Design review of an antibody Fv against a Halodesulfurarchaeum CARDB domain-containing protein

The starting design was an antibody Fv modelled against the strands and neighbouring loops of a CARDB domain-containing protein from Halodesulfurarchaeum. All structures and effects on binding here were computed estimates, not measurements.

Target: MERRTVLRATGTVLLGLTAGCLGDDEPEFMLRVVNQNFGAGPDGNLTVWVTVSNPGNERQSGTVYVKADLNDDSMVRVRDVTLDAHETTEIQITYDQVYDDVTSFTLDASVEESE

Starting design: VH: EVQLVQSGAEVKKPGESLKISCKGSGYTFKYPWIGWVRQMPGKGLEWMGIIDPVDSKTRYSPSFQGQVTISADKSITTAYLQWSSLKASDTAMYYCARGLDVNNPYDFALWGQGTLVTVSS VL: DIVMTQTPLSSPVTLGQPASISCRSSQSVLEKGIELLASWLQQRPGQPPRLLIYENSLRFSGVPDRFSGSGAGTDFTLKISRVEAEDVGVYYCMQGLLRRATFGGGTKVEIK

A model of the two together, with the target as the first chain:
């Protein structure tokens, strides 16, 4: 059995939010990835879970970028997300890859304001 | 039961205005975006645009930008497609569709029954 | 915009035999290296479209397992392992990346 190189995904939680002192027309973008993880999904395929939170006071939309290196192939999956104030959602991405056959995997998820 | 119900068929003359509707029922209108799709007689599907019914943010296909207006009224869980001045070339079947979930707004999993719009002199 | 080109335009099939429908995108890698994924819709005569497959290969709820999908790069395929009479209709591929959707031109599956 060959060793698998599996890296833990780390999410960055932005702390120290500036209180909304700006005008009402252009609220600060508040969506953030608060957790990311991977493993075998119900079908046995490589699955990624990304948790996105809106700690702000207004409904916001963003684009989640899930950057992965799977068996030395780089790929990016995207999801649109729209969250009400103080809501959290979990995004699930399934790759066409049997989990037990994965030899290397790295994961970095981020969210940006939708254009 | 979760469904999208569209307004009835329309027969119009060129130059007339029209607003057709798509009402969601059996779920909260809170998260899934509503898209509009045109199908001209004997032709394929054309994406027109999509709206978040909660805050009315819209995205249009470049082919339809400025040609139609997409709007929503979240208080009655309804999205709208509107023309200010119809043309004969607007004769088509119009579908509304909802994405699979909040994370897959373009995987149209739920479809309205369609609204046939006929524009002729 | 991303163009989705379907082949064939028409696929006459004997009942119980397989069908294979191809879709090709104009691009495989988008801005920021984004992977393009296809969805597949079925439109039976006189009916609205119905989602079959999303993200290349994930079968939507209630879709029979005789429908399968795959994709790599710019090439995407829908397969029906054994065509039944109820499978007659037009099949569309589509993509929905970067907040824009585009459809393929359609493939008519019919019983010969």
């Amino acid at each position: 059995m060959e060793r698998r190189t599996v890296l833990r995904a780390t999410g960055t939680v932005l702390l120290g939010l500036t209180a909304g002192c700006l005008g009402d027309d252009e609220p600060e973008f508040m969506l953030r990835v608060v957790n990311q993880n991977f493993g075998a999904g119900p079908d046995g395929n490589l699955t990624v879970w990304v948790t996105v939170s809106n700690p702000g006071n207004e409904r916001q939309s963003g684009t989640v970028y899930v950057k992965a290196d799977l068996n030395d192939d780089s790929m990016v999956r995207v999801r649109d997300v729209t969250l009400d104030a103080h809501e959290t959602t979990e995004i699930q991405i399934t790759y066409d890859q049997v989990y037990d056959d994965v030899t290397s995997f790295t994961l970095d998820a981020s969210v940006e304001e939708s254009e | 039961e979760v469904q999208l119900v569209q307004s009835g068929a329309e027969v119009k003359k060129p130059g007339e205005s029209l607003k057709i509707s798509c009402k969601g029922s059996g779920y909260t209108f809170k998260y899934p975006w509503i898209g509009w799709v045109r199908q001209m007689p004997g032709k394929g599907l054309e994406w027109m645009g999509i709206i978040d019914p909660v805050d009315s943010k819209t995205r249009y296909s470049p082919s339809f930008q400025g040609q139609v207006t997409i709007s929503a009224d979240k208080s009655i869980t309804t999205a709208y497609l509107q023309w200010s001045s119809l043309k004969a070339s607007d004769t088509a079947m119009y579908y509304c569709a909802r994405g699979l979930d909040v994370n897959n707004p373009y995987d149209f999993a739920l479809w309205g029954q369609g609204t046939l719009v006929t524009v002729s002199s | 915009d991303i163009v989705m080109t379907q082949t064939p335009l028409s696929s006459p099939v004997t009942l119980g035999q397989p069908a294979s429908i191809s879709c090709r995108s104009s691009q495989s890698v988008l801005e920021k290296g984004i992977e393009l994924l296809a969805s597949w819709l079925q439109q039976r005569p006189g009916q609205p479209p119905r989602l079959l497959i999303y993200e290349n290969s994930l079968r939507f709820s209630g879709v029979p397992d005789r429908f399968s999908g795959s994709g790599a790069g710019t090439d995407f395929t829908l397969k029906i392992s054994r065509v039944e009479a109820e499978d007659v209709g037009v099949y569309y591929c589509m993509q929905g990346l970067l907040r824009r959707a585009t459809f393929g031109g359609g493939t008519k599956v019919e019983i010969k």

Numbering is sequential along each chain; binder residues are marked VH or VL, and unmarked residues are the target's.

Charge pairs ran across the starting interface. VH Lys30 paired with Asp84 and Glu87, VH Asp52 with target Arg59, VL Glu35 with Arg77, and VL Glu55 with Arg79. VH Trp33 hydrogen-bonded to Thr82, VL Ile34 rested on Val78, and the backbones of VL Glu35 and Val76 shared a hydrogen bond.

1. Changing VH aspartate 52 to tyrosine and VH asparagine 104 to alanine basically left predicted binding where it was. The tyrosine traded a salt bridge with target Arg59 for packing against Thr82, and the alanine gave up a marginal contact with Arg79. VH Asn103 gained contacts with Arg79 and the Asp80 backbone, perhaps compensating. The starting design remained the parent.

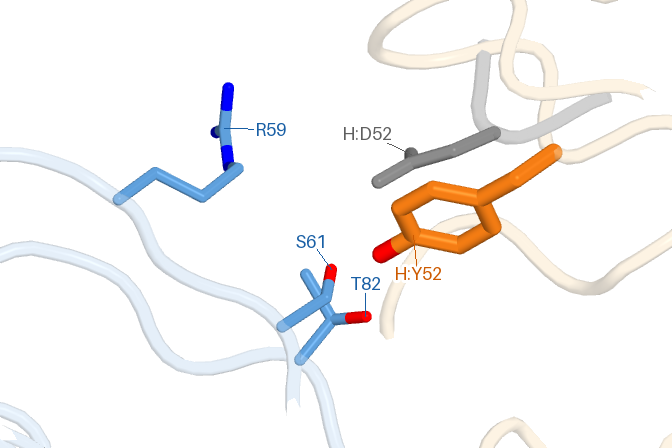
VH aspartate 52 to tyrosine near target Arg59, Ser61 and Thr82, with the old side chain gray, the new orange and target residues blue. Here and below, any dashes link polar atoms that lie close in one sampled model; only those that persist from model to model count as bonds in the text.

2. Where VH tryptophan 33 went to tyrosine and VL arginine 99 to histidine, predicted affinity was preserved. Tyrosine, also an aromatic donor, kept the hydrogen bond to Thr82. The histidine lost the arginine's packing against Ser114 and Glu115 and only grazed Thr63 and Asp80. Neither substitution was kept.

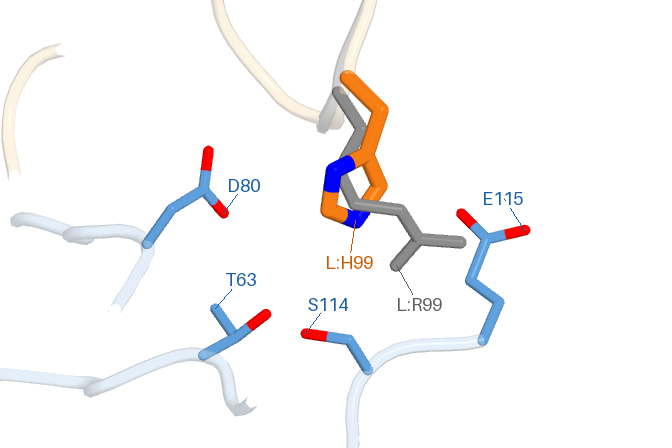
VL arginine 99 to histidine, with target Thr63, Asp80, Ser114 and Glu115.

3. With VH asparagine 104 changed to threonine, the binder was predicted to grip the target better. Asparagine had merely brushed Arg79, whereas threonine packed against it, so its compact, branched side chain may have fitted this spot more snugly. This variant became the parent.

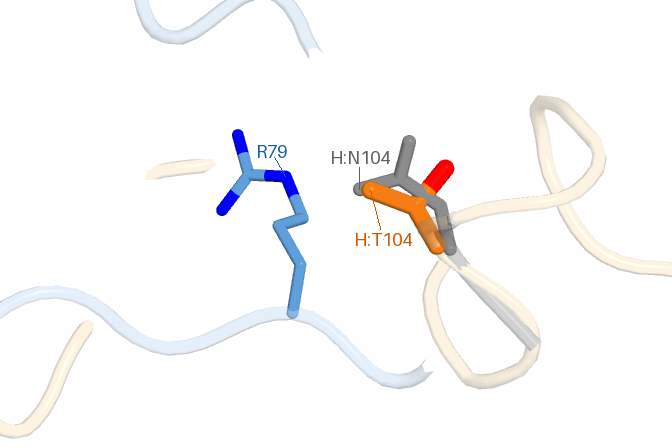
VH asparagine 104 to threonine beside target Arg79.

4. The model's output for VL lysine 32 to histidine was essentially unaltered binding. The lysine had lain against Tyr65 and paired with Glu112; the histidine only skimmed Val76, while VL Glu35 picked up Met75. That salt bridge therefore seemed dispensable. The parent stood.

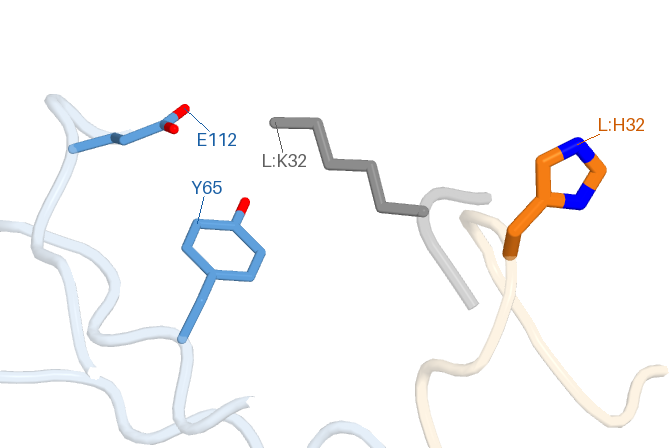
VL lysine 32 to histidine, with target Tyr65 and Glu112.

5. VL isoleucine 34 to methionine: no real change in predicted binding. Both side chains packed against Tyr65 and Val78, suggesting that this hydrophobic patch accepted either shape. The isoleucine stayed.

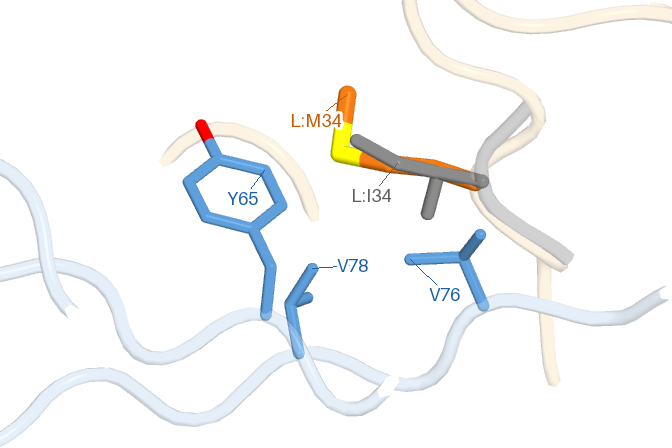
VL isoleucine 34 to methionine, with target Tyr65, Val76 and Val78.

6. Together, VH lysine 30 to glutamate, VL glutamate 55 to arginine and VL arginine 99 to glycine pushed predicted binding sharply downward. In the parent, these residues had formed salt bridges with Glu87, with Arg77 and Arg79, and with Asp80, respectively. The variant could not be placed reliably and was dropped. Reversing two charges and deleting a third plausibly spoiled the electrostatic match, though no single substitution could be blamed.

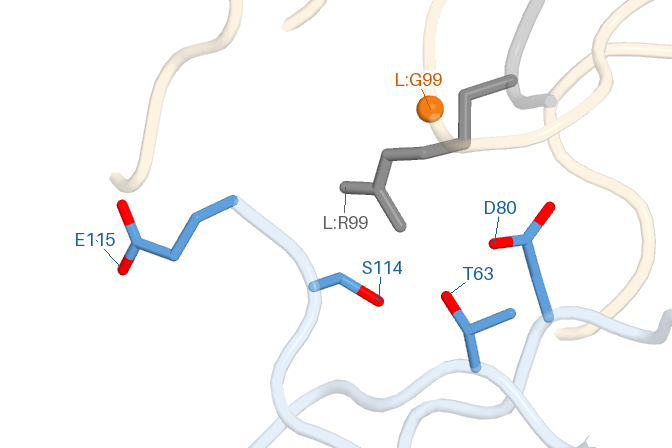
VL arginine 99 to glycine, with target Thr63, Asp80, Ser114 and Glu115.

7. Where VH lysine 30 went to tyrosine, VH aspartate 55 to tyrosine and VL glutamate 55 to glutamine, computed affinity fell steeply. These substitutions removed charged partners of Glu87, Arg77 and Arg79 and enlarged a residue lying against target Arg59. No trustworthy pose emerged, so lost attraction and crowding remained only possible causes. The parent was retained.

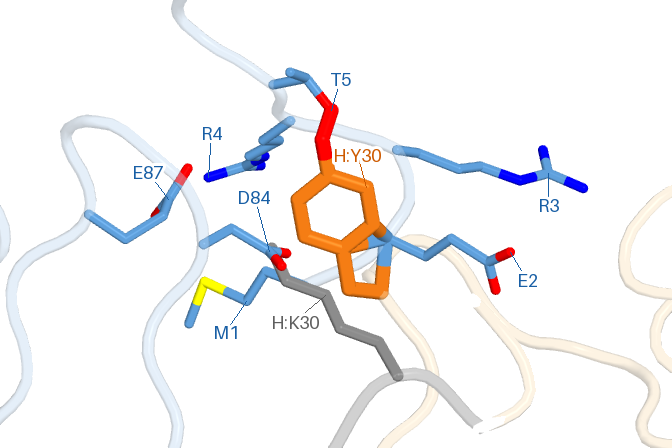
VH lysine 30 to tyrosine, with target Asp84, Glu87 and Met1 through Thr5.

8. With VH aspartate 55 changed to threonine and VL leucine 98 to phenylalanine, the modelled grip improved. The threonine still leaned on target Arg59, and the phenylalanine just reached Tyr65 and Val78, where leucine had made no lasting contact. The pose shifted: VH Tyr31 gained a hydrogen bond to target Arg59, and VH Val102 and VH Asn103 engaged Thr82, while VL Lys32 left Tyr65 and Glu112 and VL Ile34 left Val78. The gain may have come from this reseating, and both substitutions were carried forward.

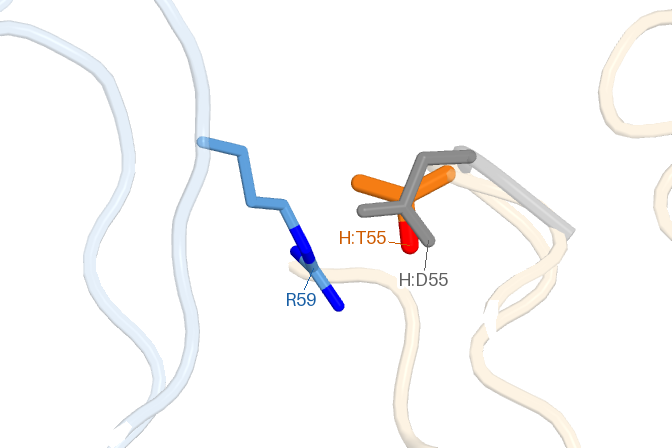
VH aspartate 55 to threonine beside target Arg59, with the earlier binder overlaid on the variant's pose.

9. For VL phenylalanine 60 to valine, the model returned about the same binding. Neither residue at this CDR-L2 position held a contact with the target, and the substitution was set aside.

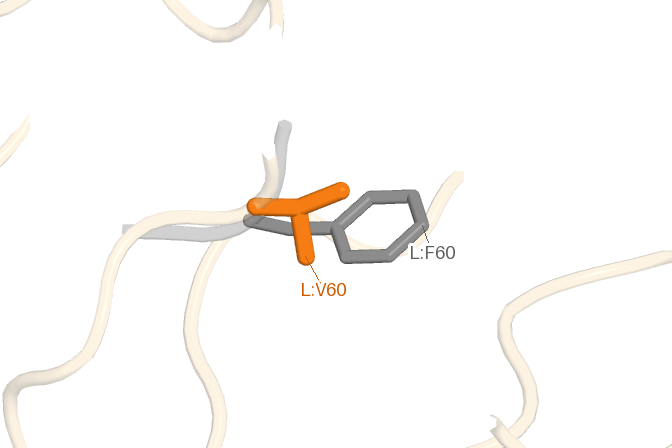
VL phenylalanine 60 to valine, with no target residue near enough to draw.

10. VH phenylalanine 29 to serine: no appreciable change in expected binding. This CDR-H1 position made no persistent target contact with either a large ring or a small polar group. The parent again stood.

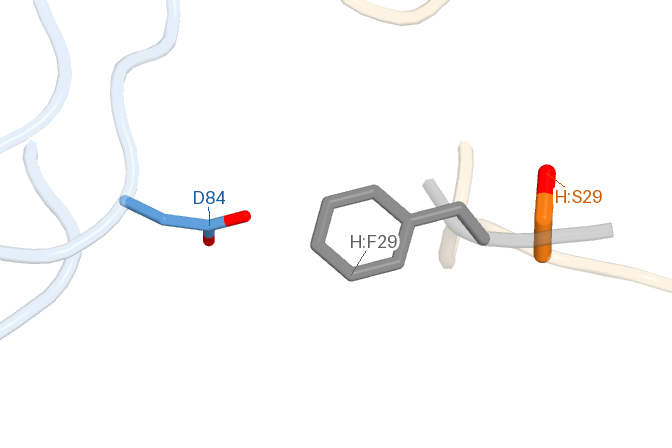
VH phenylalanine 29 to serine, with target Asp84.

11. Combining VH tryptophan 33 to asparagine, VH valine 54 to aspartate and VL glutamate 35 to glutamine drove predicted binding far downward. The short asparagine lost the hydrogen bond to Thr82. The aspartate paired with target Arg59 but sat near the like-charged Asp84, and VH Tyr31 lost its bond to that arginine. The glutamine kept the backbone bond to Val76 but forfeited salt bridges with Arg77 and Arg79, which VL Glu55 took up. Any of the three substitutions could have contributed, and none was kept.

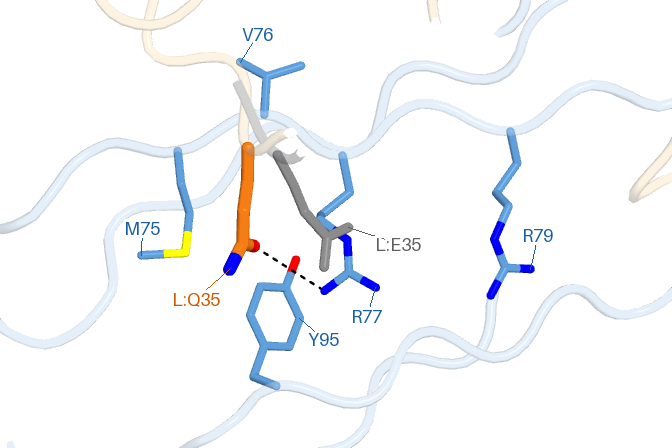
VL glutamate 35 to glutamine, with target Met75, Val76, Arg77, Arg79 and Tyr95.

12. Where VH threonine 104 and VL leucine 58 both went to tyrosine, modelled affinity held level. Neither original residue had a stable contact in this parent. VH Tyr104 packed against Arg79 and hydrogen-bonded to it, and VL Tyr58 grazed Thr94. The contacts did not explain the lack of benefit, and the parent was unchanged.

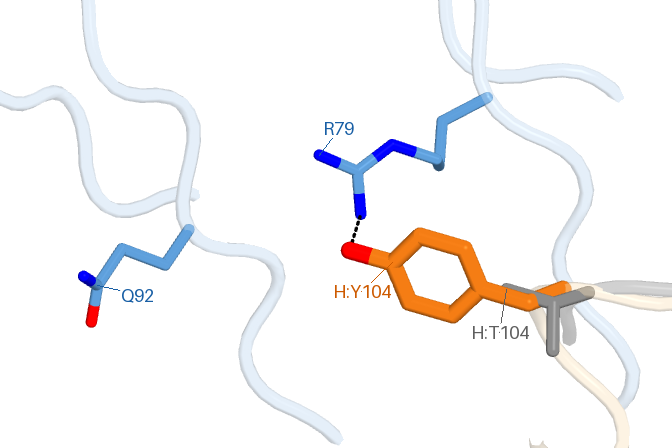
VH threonine 104 to tyrosine, with target Arg79 and Gln92.

13. With VH aspartate 52 changed to tryptophan and VH arginine 59 to asparagine, the predicted grip was far worse. The aspartate had paired with target Arg59, while VH Arg59 had only brushed Glu115. The variant had no dependable pose and was discarded. Because tyrosine had been tolerated at VH position 52 in trial 1, the missing charge alone was a doubtful explanation; tryptophan's bulk, the changed parent or the second substitution may have mattered.

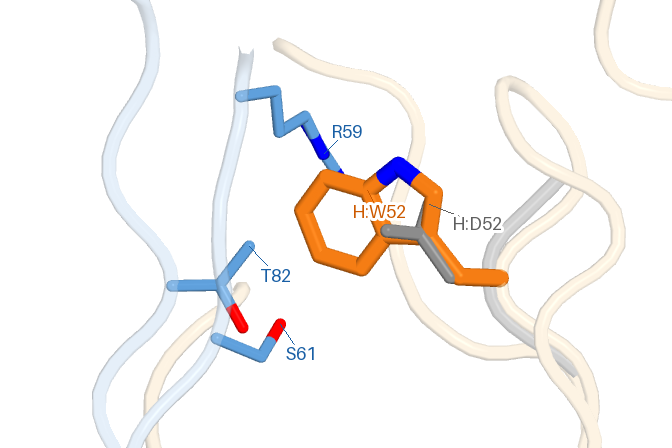
VH aspartate 52 to tryptophan near target Arg59, Ser61 and Thr82, with the variant overlaid on the earlier pose.

14. The model's output for VH proline 32 to aspartate, VH tyrosine 106 to leucine and VL alanine 101 to isoleucine was improved binding. None of the new residues touched the target consistently, and of the old ones only the tyrosine had grazed it, at Asp80. Elsewhere, VH Pro105 moved from Asp80 to Arg79, VL Glu35 met Met75, VL Leu37 met Arg77, and VL Arg99 lost its packing against Ser114. The effect was presumably indirect, perhaps through loop shape. All three were kept.

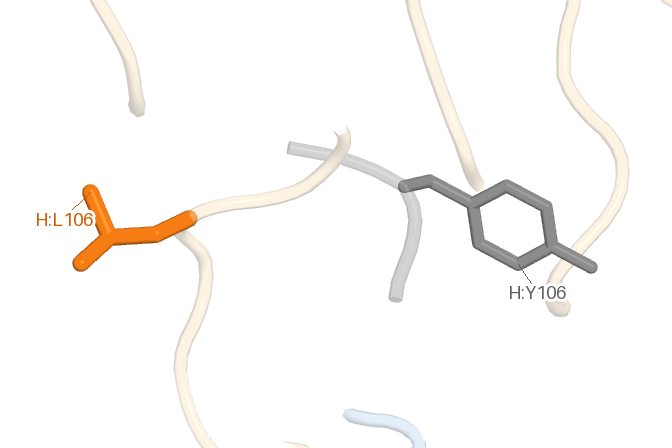
VH tyrosine 106 to leucine, with the earlier binder overlaid on the variant's pose and no target residue near enough to draw.

The trial 14 design was the best overall, predicted to bind far better than the start. It carried Asp32, Thr55, Thr104 and Leu106 in VH, and Phe98 and Ile101 in VL.

Final design: VH: EVQLVQSGAEVKKPGESLKISCKGSGYTFKYDWIGWVRQMPGKGLEWMGIIDPVTSKTRYSPSFQGQVTISADKSITTAYLQWSSLKASDTAMYYCARGLDVNTPLDFALWGQGTLVTVSS VL: DIVMTQTPLSSPVTLGQPASISCRSSQSVLEKGIELLASWLQQRPGQPPRLLIYENSLRFSGVPDRFSGSGAGTDFTLKISRVEAEDVGVYYCMQGLFRRITFGGGTKVEIK

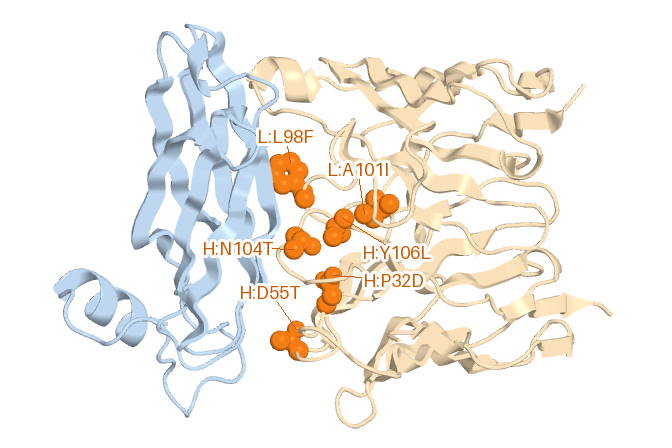
The final complex, with the target pale blue, the binder pale orange and side chains that differ from the start as orange spheres.

The predictions favored a binder that matched this target's charges: lysine at VH 30 for Glu87, aspartate at VH 52 for target Arg59, and glutamates at VL 35 and VL 55 for Arg77 and Arg79. They also favored an aromatic hydrogen-bond donor at VH 33 for Thr82, backbone pairing between CDR-L1 and Val76, and hydrophobic side chains at VL 34, VL 97 and VL 98 around Val78. Most of these preferences were inferred from contacts and grouped substitutions; only threonine at VH 104 helped in isolation, and tyrosine later appeared comparable there. VL 32, VL 60 and VH 29 tolerated the substitutions tried. The combinations to avoid were those that reversed or removed several paired charges, or that coupled the loss of one with tryptophan at VH 52, a short side chain at VH 33 or an acid near Asp84.